Target, DUF1330 domain-containing protein from Synechococcales: MIRTTLTATTLALGSLAVPAMASDNSGVCSQNPVVMVVDGVTNDRQQMTIYGQALKESGLHQHAGSYYLNDPRPLRILEGNRDQNHVTLLINFPSECAAIDFWNSPIYRQKIKPLRKDAGDYTIELYRLL

Starting minibinder: SLVEELKKEAERLKKKPDPKSLEKLWRKFNVLFSRPKYEKAMDELIDALVKLYPDSSNFSFFNLPKPGKYKIKDAKAALELFEKALKEFEKEQ

Structure prediction before any mutation:
């Protein structure tokens, strides 16, 4: 059962069919919409609230044309277990370029990102929308 | 390769800096270094650029001076930082 599902997932992963690998070093970001996925464990909720307020007050998401797609905790868990402090946040960006500009903007790097240092252990990824 | 293109452009701009070309160079660096292994190098570059251009906007480094107020010293300093970052990238390849 699990092996069959993992096999199907591996075949569906079909990384050989996904061309995104060919453009990684081009120096050109995609103009197509992406979703930034923030997934991980919050260790300091109060500090993450301070971070979130600073990010909101900065206007950076508005400038980037990005917006949150979900509340970070699941509405319902249908299978498996999940720590109470685990969050998954989806943020829509109009393009990969907008997301990279957000990530490396002066205010984000200098003022906002440091506010969440040690407050959580996150993986942050950009996904192409199909 | 992209690294060779960036080195050539950086060398050209050190001879005749201009704000529009410098911004284009930064955008390519921005894309190149948006990876986990370069987060420290990117932090160092961004910190240095903020110090060189303290009047930059919150959202973009290169609110570069218009022609006539352009400081060649500042442009060359920024280009040195880009070249340093390129050397770090080459070591990781």
């Amino acid at each position: 059962m699990i092996r069959t599902t993992l096999t199907a997932t591996t075949l569906a992963l079909g990384s050989l069919a996904v061309p995104a690998m060919a453009s990684d070093n081009s120096g050109v970001c995609s103009q197509n919409p992406v979703v930034m996925v923030v997934d991980g464990v919050t260790n300091d909720r109060q500090q993450m609230t301070i971070y979130g307020q600073a990010l909101k007050e900065s206007g950076l998401h508005q400038h980037a044309g990005s917006y949150y797609l979900n509340d970070p905790r699941p509405l319902r868990i249908l299978e498996g277990n999940r720590d109470q402090n685990h969050v998954t946040l989806l943020i829509n960006f109009p393009s990969e370029c907008a997301a990279i500009d957000f990530w490396n903007s002066p205010i984000y790097r200098q003022k906002i990102k440091p506010l969440r240092k040690d407050a959580g252990d996150y993986t942050i990824e950009l996904y192409r929308l199909l | 390769s992209l690294v060779e293109e960036l080195k050539k452009e950086a060398e050209r701009l050190k001879k005749k800096p201009d704000p529009k070309s410098l911004e284009k160079l930064w955008r390519k660096f921005n894309v190149l270094f948006s990876r986990p292994k370069y987060e420290k190098a990117m932090d160092e570059l961004i910190d240095a650029l903020v110090k060189l251009y303290p009047d930059s906007s919150n959202f973009s480094f290169f609110n570069l001076p218009k022609p006539g107020k352009y400081k060649i010293k500042d442009a060359k300093a920024a280009l040195e930082l880009f070249e340093k970052a390129l050397k770090e990238f080459e070591k990781e390849q």

All structures and effects described here are computed, and none is measured experimentally.

## Candidate 1

The starting design, the initial baseline, receives p.Lys28Ala/p.Val31Ala/p.Asp43Glu/p.Asn58Ala. In the binder, Lys28 grazes target Gly27, Val31 covers target Gly27–Cys29, Asp43 salt-bridges target Arg109, and Asn58 shares a backbone hydrogen bond with target Ile107. The predicted effect on affinity is severely detrimental. No reliable pose emerges, although smaller side chains plausibly sacrifice packing.

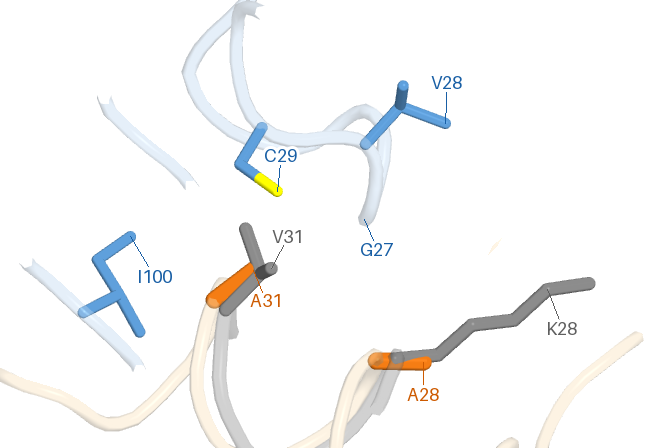
Replacements p.Val31Ala/p.Lys28Ala near target Gly27–Cys29 and Ile100, with old side chains gray, new ones orange and target residues blue. Here and below, any dashes link polar atoms that lie close in one sampled model; the description keeps to bonds found in a majority of the models.

## Candidate 2

In p.Met42Asn/p.Val50Ile, the original helix 3 residues rest against target Asn104 and Gln110, respectively. By the model's reckoning, this variant binds far more weakly than the baseline. Asn42 hydrogen-bonds to target Asn104 and Ile50 meets target Pro106, but the binder shifts, separating Asn58 from target Ile107 and Phe59 from target Leu60. These losses probably outweigh the gains.

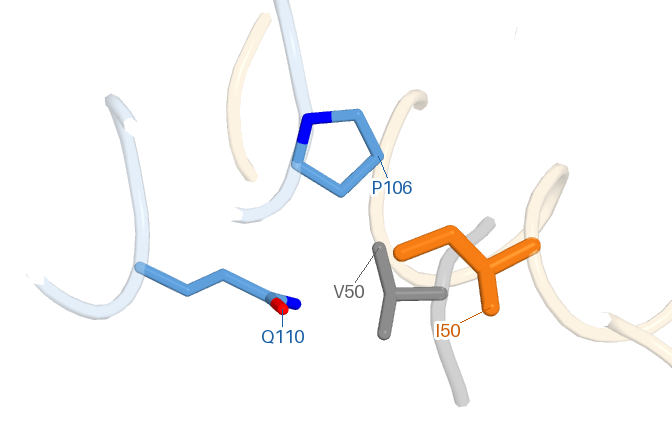
Replacement p.Val50Ile near target Pro106 and Gln110.

## Candidate 3

Before p.Arg35Lys/p.Asp43Phe/p.Phe59Leu/p.Phe61Tyr, Arg35 hydrogen-bonds to target Asp24 and Asn25, and Asp43 pairs with target Arg109. Phe59 lies against target Leu60, His63 and Ile107, and Phe61 against target Pro106. With these replacements, the binder is expected to grip far less well. Its placement is uncertain, but phenylalanine cannot preserve the Asp43 salt bridge, which may contribute.

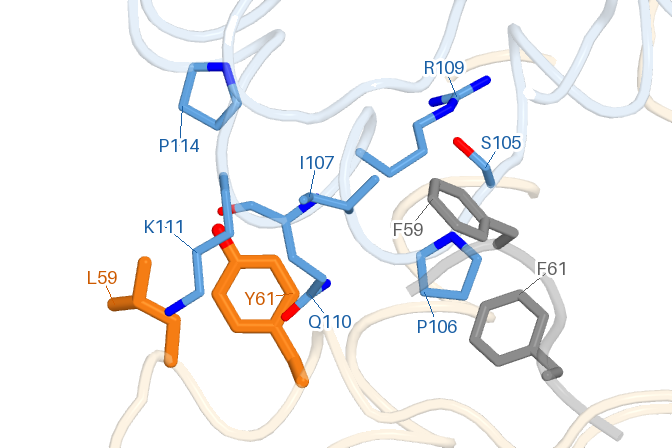
Replacements p.Phe59Leu/p.Phe61Tyr near target Pro106 and Ile107.

## Candidate 4

The pair p.Asp43Tyr/p.Phe61His alters the partners of target Arg109 and Pro106. In this variant, predicted recognition of the target is far poorer. No dependable complex forms in the model, perhaps because a complementary charge disappears and a hydrophobic ring becomes more polar.

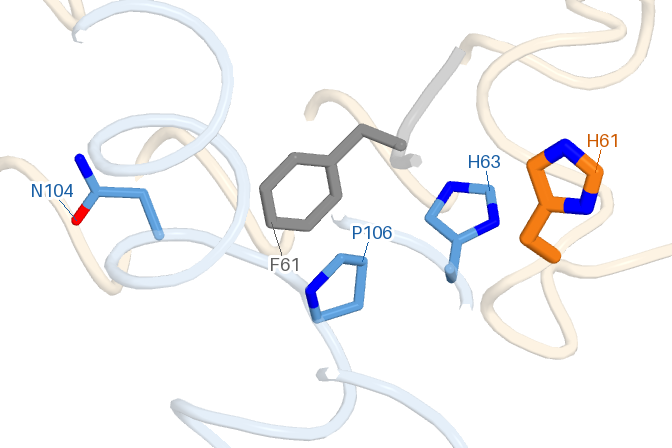
Replacement p.Phe61His near target His63, Asn104 and Pro106.

## Candidate 5

The set p.Arg35Trp/p.Met42Tyr/p.Val50Phe/p.Asn58Lys changes residues touching target Asp24 and Asn25, Asn104, Gln110, and Ile107, respectively. Incorporating it is predicted to reduce affinity sharply. The binding mode is unresolved; the bulky aromatic rings may crowd the interface.

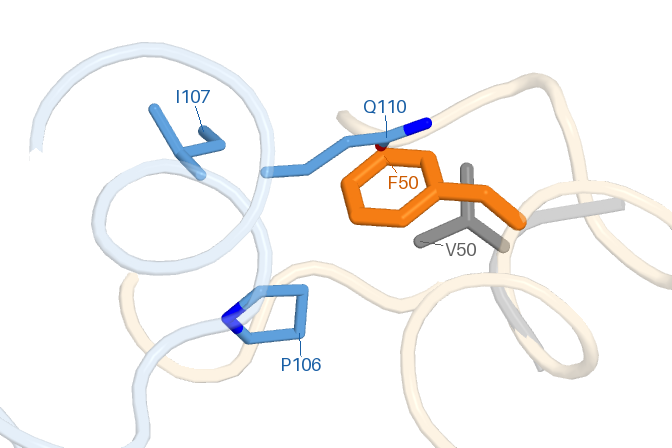
Replacement p.Val50Phe near target Pro106, Ile107 and Gln110.

## Candidate 6

Before p.Lys28Arg/p.Glu39Asn/p.Asn58Ile/p.Phe59Leu, Glu39 hydrogen-bonds to target Trp103 and salt-bridges target Arg109 and Lys113. Lys28 skims target Gly27, while Asn58 and Phe59 both meet target Ile107. The computed effect on affinity is detrimental.

In a shifted pose, Arg28 hydrogen-bonds to the backbone of target Ser26, and Asn39 to target Arg109. Ile58 and Leu59 find no lasting partners. Neutral asparagine cannot keep the salt bridges, which likely compounds the lost packing.

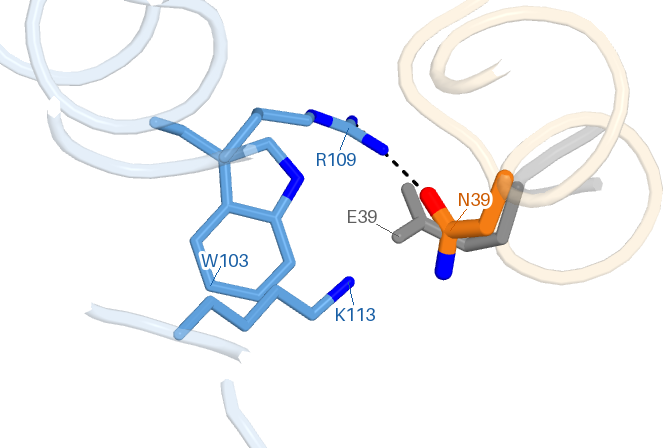
Replacement p.Glu39Asn near target Trp103, Arg109 and Lys113.

## Candidate 7

The pair p.Ser34Thr/p.Ser60Phe changes loop serines that hydrogen-bond to target Asn104 and graze target Pro106, respectively. The model rates this variant about as good a binder as the baseline, which is retained. Thr34 keeps the hydrogen bond, presumably through its conserved hydroxyl, and Phe60 makes no persistent contact.

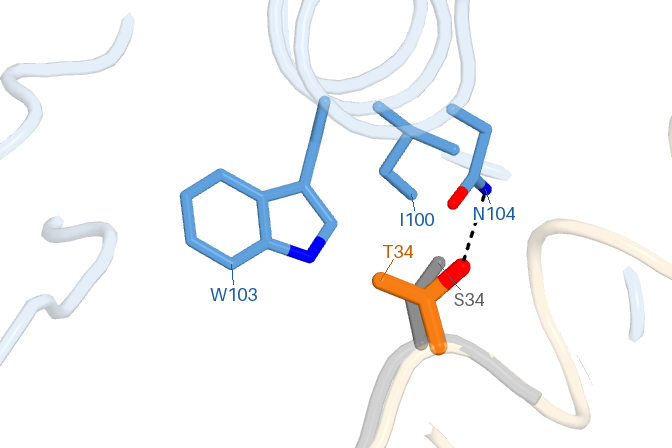
Replacement p.Ser34Thr near target Ile100, Trp103 and Asn104.

## Candidate 8

Before p.Leu2His/p.Asp43Tyr/p.Ile46Leu/p.Ser57Tyr, Leu2 lies against target Ser26 and Gly27, and Ile46 against target Asn104 and Arg109. Asp43 pairs with that arginine, and Ser57 brushes target Pro106. With these replacements, the modelled grip is much worse. No trustworthy pose is available, but loss of the Asp43 charge is again a possible cause.

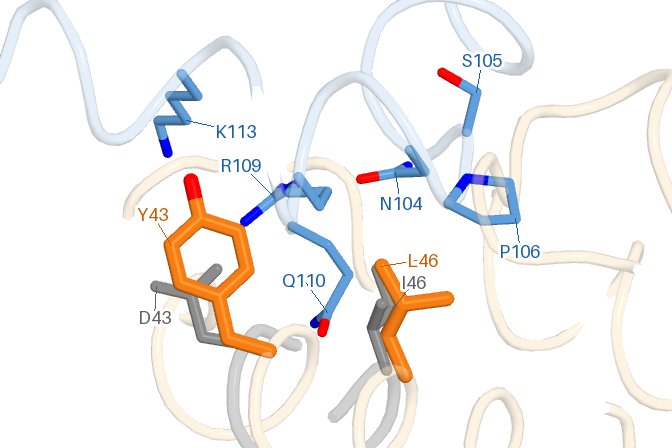
Replacements p.Ile46Leu/p.Asp43Tyr near target Asn104, Pro106 and Arg109.

## Candidate 9

In p.Ser34Asp/p.Asn58Asp, acids replace the hydrogen-bond partners of target Asn104 and Ile107. Computed recognition of the target is far poorer. The binder cannot be placed reliably; the cost of burying unpaired carboxylates is one possible explanation.

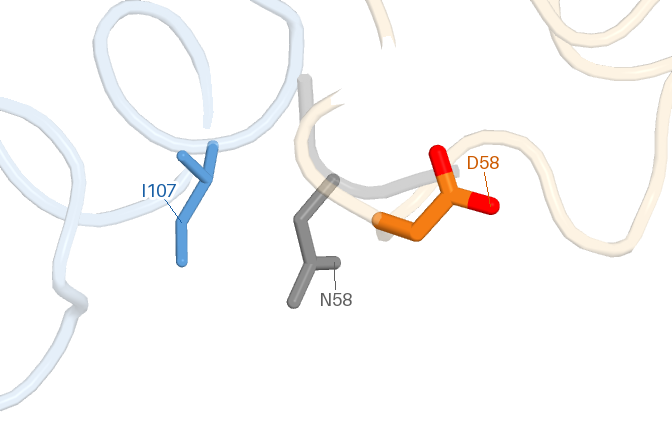
Replacement p.Asn58Asp near target Ile107.

## Candidate 10

The set p.Lys28Glu/p.Val31Ile/p.Asn58Phe/p.Phe59Leu alters helix 2 residues facing target Gly27–Cys29 and the segment facing target Leu60, His63 and Ile107. Incorporating it is expected to reduce affinity.

Glu28 has no stable partner, and Ile31 exchanges target Gly27 for target Ile100. Phe58 covers target Leu60 and Ile107 without the former backbone hydrogen bond, while Leu59 no longer reaches target Ile107. The new hydrophobic contacts apparently fail to compensate.

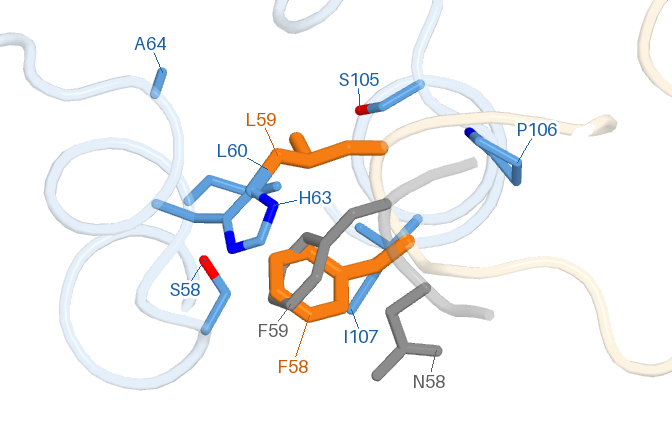
Replacements p.Phe59Leu/p.Asn58Phe near target Leu60, His63 and Ile107.

## Candidate 11

Before p.Arg27Lys/p.Ala75Val, Arg27 in helix 2 salt-bridges target Asp101, and Ala75 in helix 5 has no regular target contact. By the model's reckoning, the variant is a stronger binder, and it becomes the baseline.

Lys27 only grazes target Gly27, Val75 stays unengaged, and Asn58 releases target Ile107. However, binder Val31, Leu32 and Ile46 gain packing against target Ile100, Asn25 and Pro106, respectively. This redistribution may outweigh the lost salt bridge, although neither replacement can be credited alone.

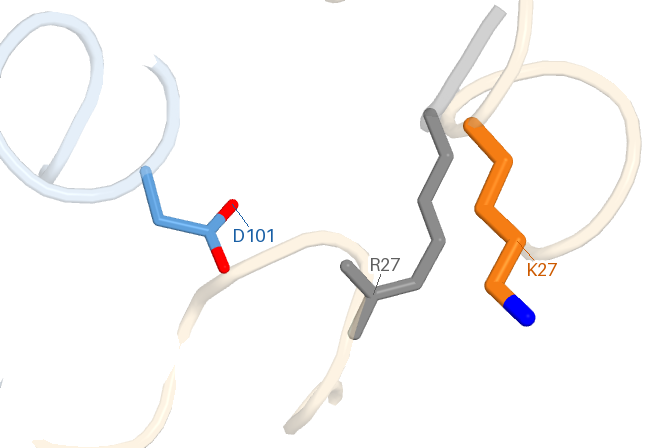
Replacement p.Arg27Lys near target Asp101.

## Candidate 12

In p.Met42Gln/p.Asp43Glu/p.Glu92Phe/p.Gln93Leu, the original Met42, Asp43 and Gln93 engage target Asn104, Arg109 and Asn25, respectively; Glu92 has no steady partner. Predicted recognition is much poorer than the baseline's.

Gln42 hydrogen-bonds to target Asn104 and Arg109, but Glu43 loses the salt bridge and Leu93 the hydrogen bond. Binder Asn30 and Glu39 also lose hydrogen bonds to target Asn104 and Trp103. Because glutamate retains the charge, side-chain length may matter at position 43.

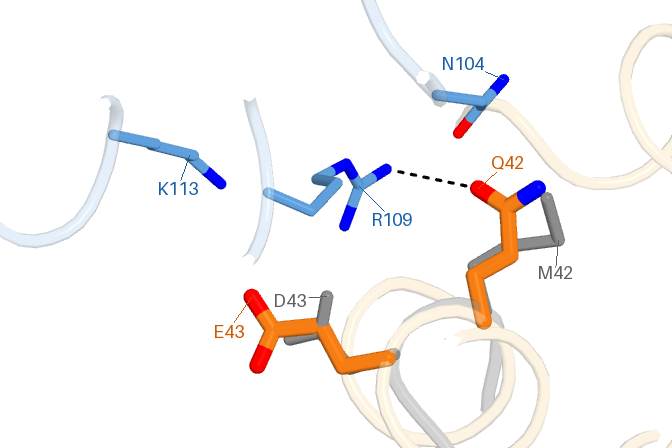
Replacements p.Met42Gln/p.Asp43Glu near target Asn104, Arg109 and Lys113.

## Candidate 13

Neither residue changed in p.Asn58Val/p.Glu90Ile consistently touches the target in the baseline. The expected effect on affinity is detrimental. Val58 merely brushes target Pro106 and Ile90 remains unengaged, so the contacts do not explain the result.

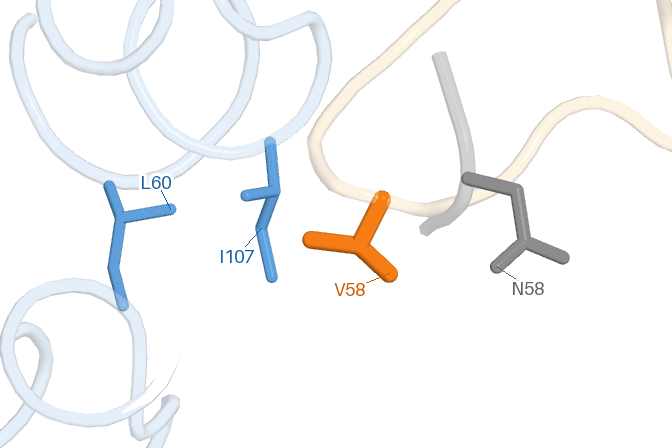
Replacement p.Asn58Val near target Leu60 and Ile107.

## Candidate 14

Before p.Asn30Ser/p.Ser57Met, Asn30 rests against target Asn104 and hydrogen-bonds to it, while Ser57 lacks a stable partner. With this pair, the predicted grip is about the same, and the baseline stands. Ser30 loses the hydrogen bond, but Met57 reaches target Ile107 and binder Trp26 meets target Asn104, possibly balancing the loss.

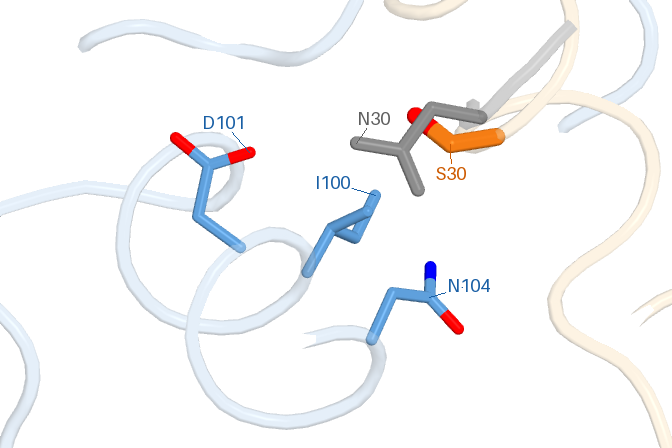
Replacement p.Asn30Ser near target Ile100, Asp101 and Asn104.

## Candidate 15

Among the residues changed in p.Phe33Met/p.Asp47Ala/p.Leu52Val/p.Ser57Met, only Asp47 holds a steady contact, a hydrogen bond to target Gln110. Incorporating the set is predicted to boost affinity, and all four replacements enter the baseline.

Ala47 gives up that bond, while Met57 lies across target Pro106, Ile107 and Lys111. Binder Phe61 moves from target Asp101 to target Pro106; Met33 and Val52 make no lasting target contacts. Flexible, nonpolar methionine plausibly suits this patch, but it brings no net gain in candidate 14, so the other replacements may matter.

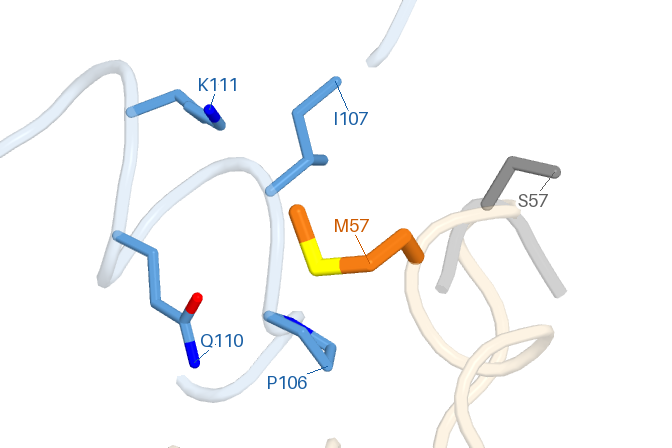
Replacement p.Ser57Met near target Pro106, Ile107, Gln110 and Lys111.

## Candidate 16

The pair p.Glu4Lys/p.Asn30Ser changes an unengaged helix 1 residue and a hydrogen-bond partner of target Asn104. Modelled recognition is intact but no better, so neither replacement is kept. Lys4 finds no partner, Ser30 only skims target Ile100 and Asn104, and binder Arg35 loses its bond to target Asp24. The Asn30 hydrogen bond therefore appears dispensable.

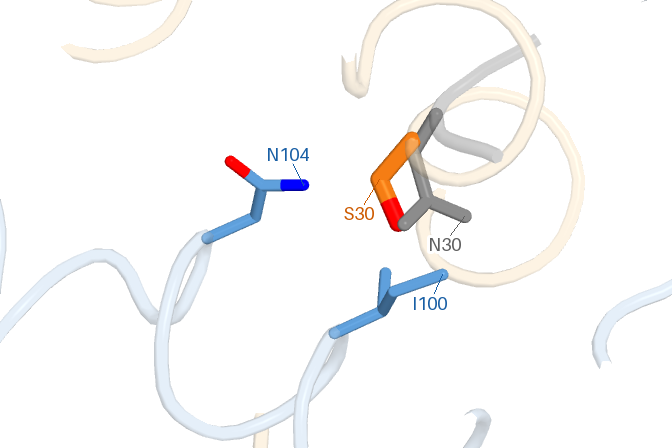
Replacement p.Asn30Ser near target Ile100 and Asn104.

## Resulting design and target preferences

The best design is candidate 15, which carries p.Arg27Lys/p.Phe33Met/p.Asp47Ala/p.Leu52Val/p.Ser57Met/p.Ala75Val. Its interface is modelled with confidence, and it is predicted to bind far better than the starting design.

Final sequence: SLVEELKKEAERLKKKPDPKSLEKLWKKFNVLMSRPKYEKAMDELIAALVKVYPDSMNFSFFNLPKPGKYKIKDVKAALELFEKALKEFEKEQ

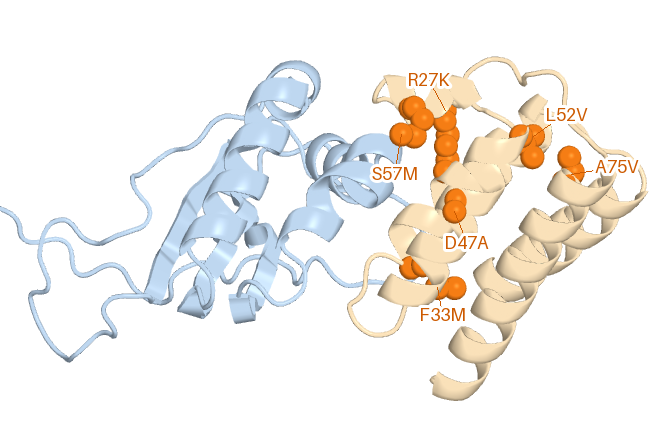
The final complex, with the target pale blue, the binder pale orange and side chains differing from the start as orange spheres.

The predictions favor acids on binder helix 3: Glu39 against target Trp103, Arg109 and Lys113, and the shorter Asp43 against target Arg109. Polar support comes from a small hydroxyl residue at binder position 34, facing target Asn104, and from Arg35 and Gln93 facing target Asn25.

They also favor hydrophobic packing around this core. Val31 covers target Gly27–Cys29 and Ile100, Met42 and Ile46 meet target Asn104, and Phe59 lies against target Leu60 and His63. Binder Ile46, Val50, Met57 and Phe61 gather around target Pro106.

Because replacements are always combined, individual liabilities remain inferences. The predictions nevertheless argue against replacing binder Asp43 or Met42, neutralizing Glu39, shrinking Phe59 to leucine or placing an acid at position 34. They also favor keeping Asn58, even where it makes no steady target contact.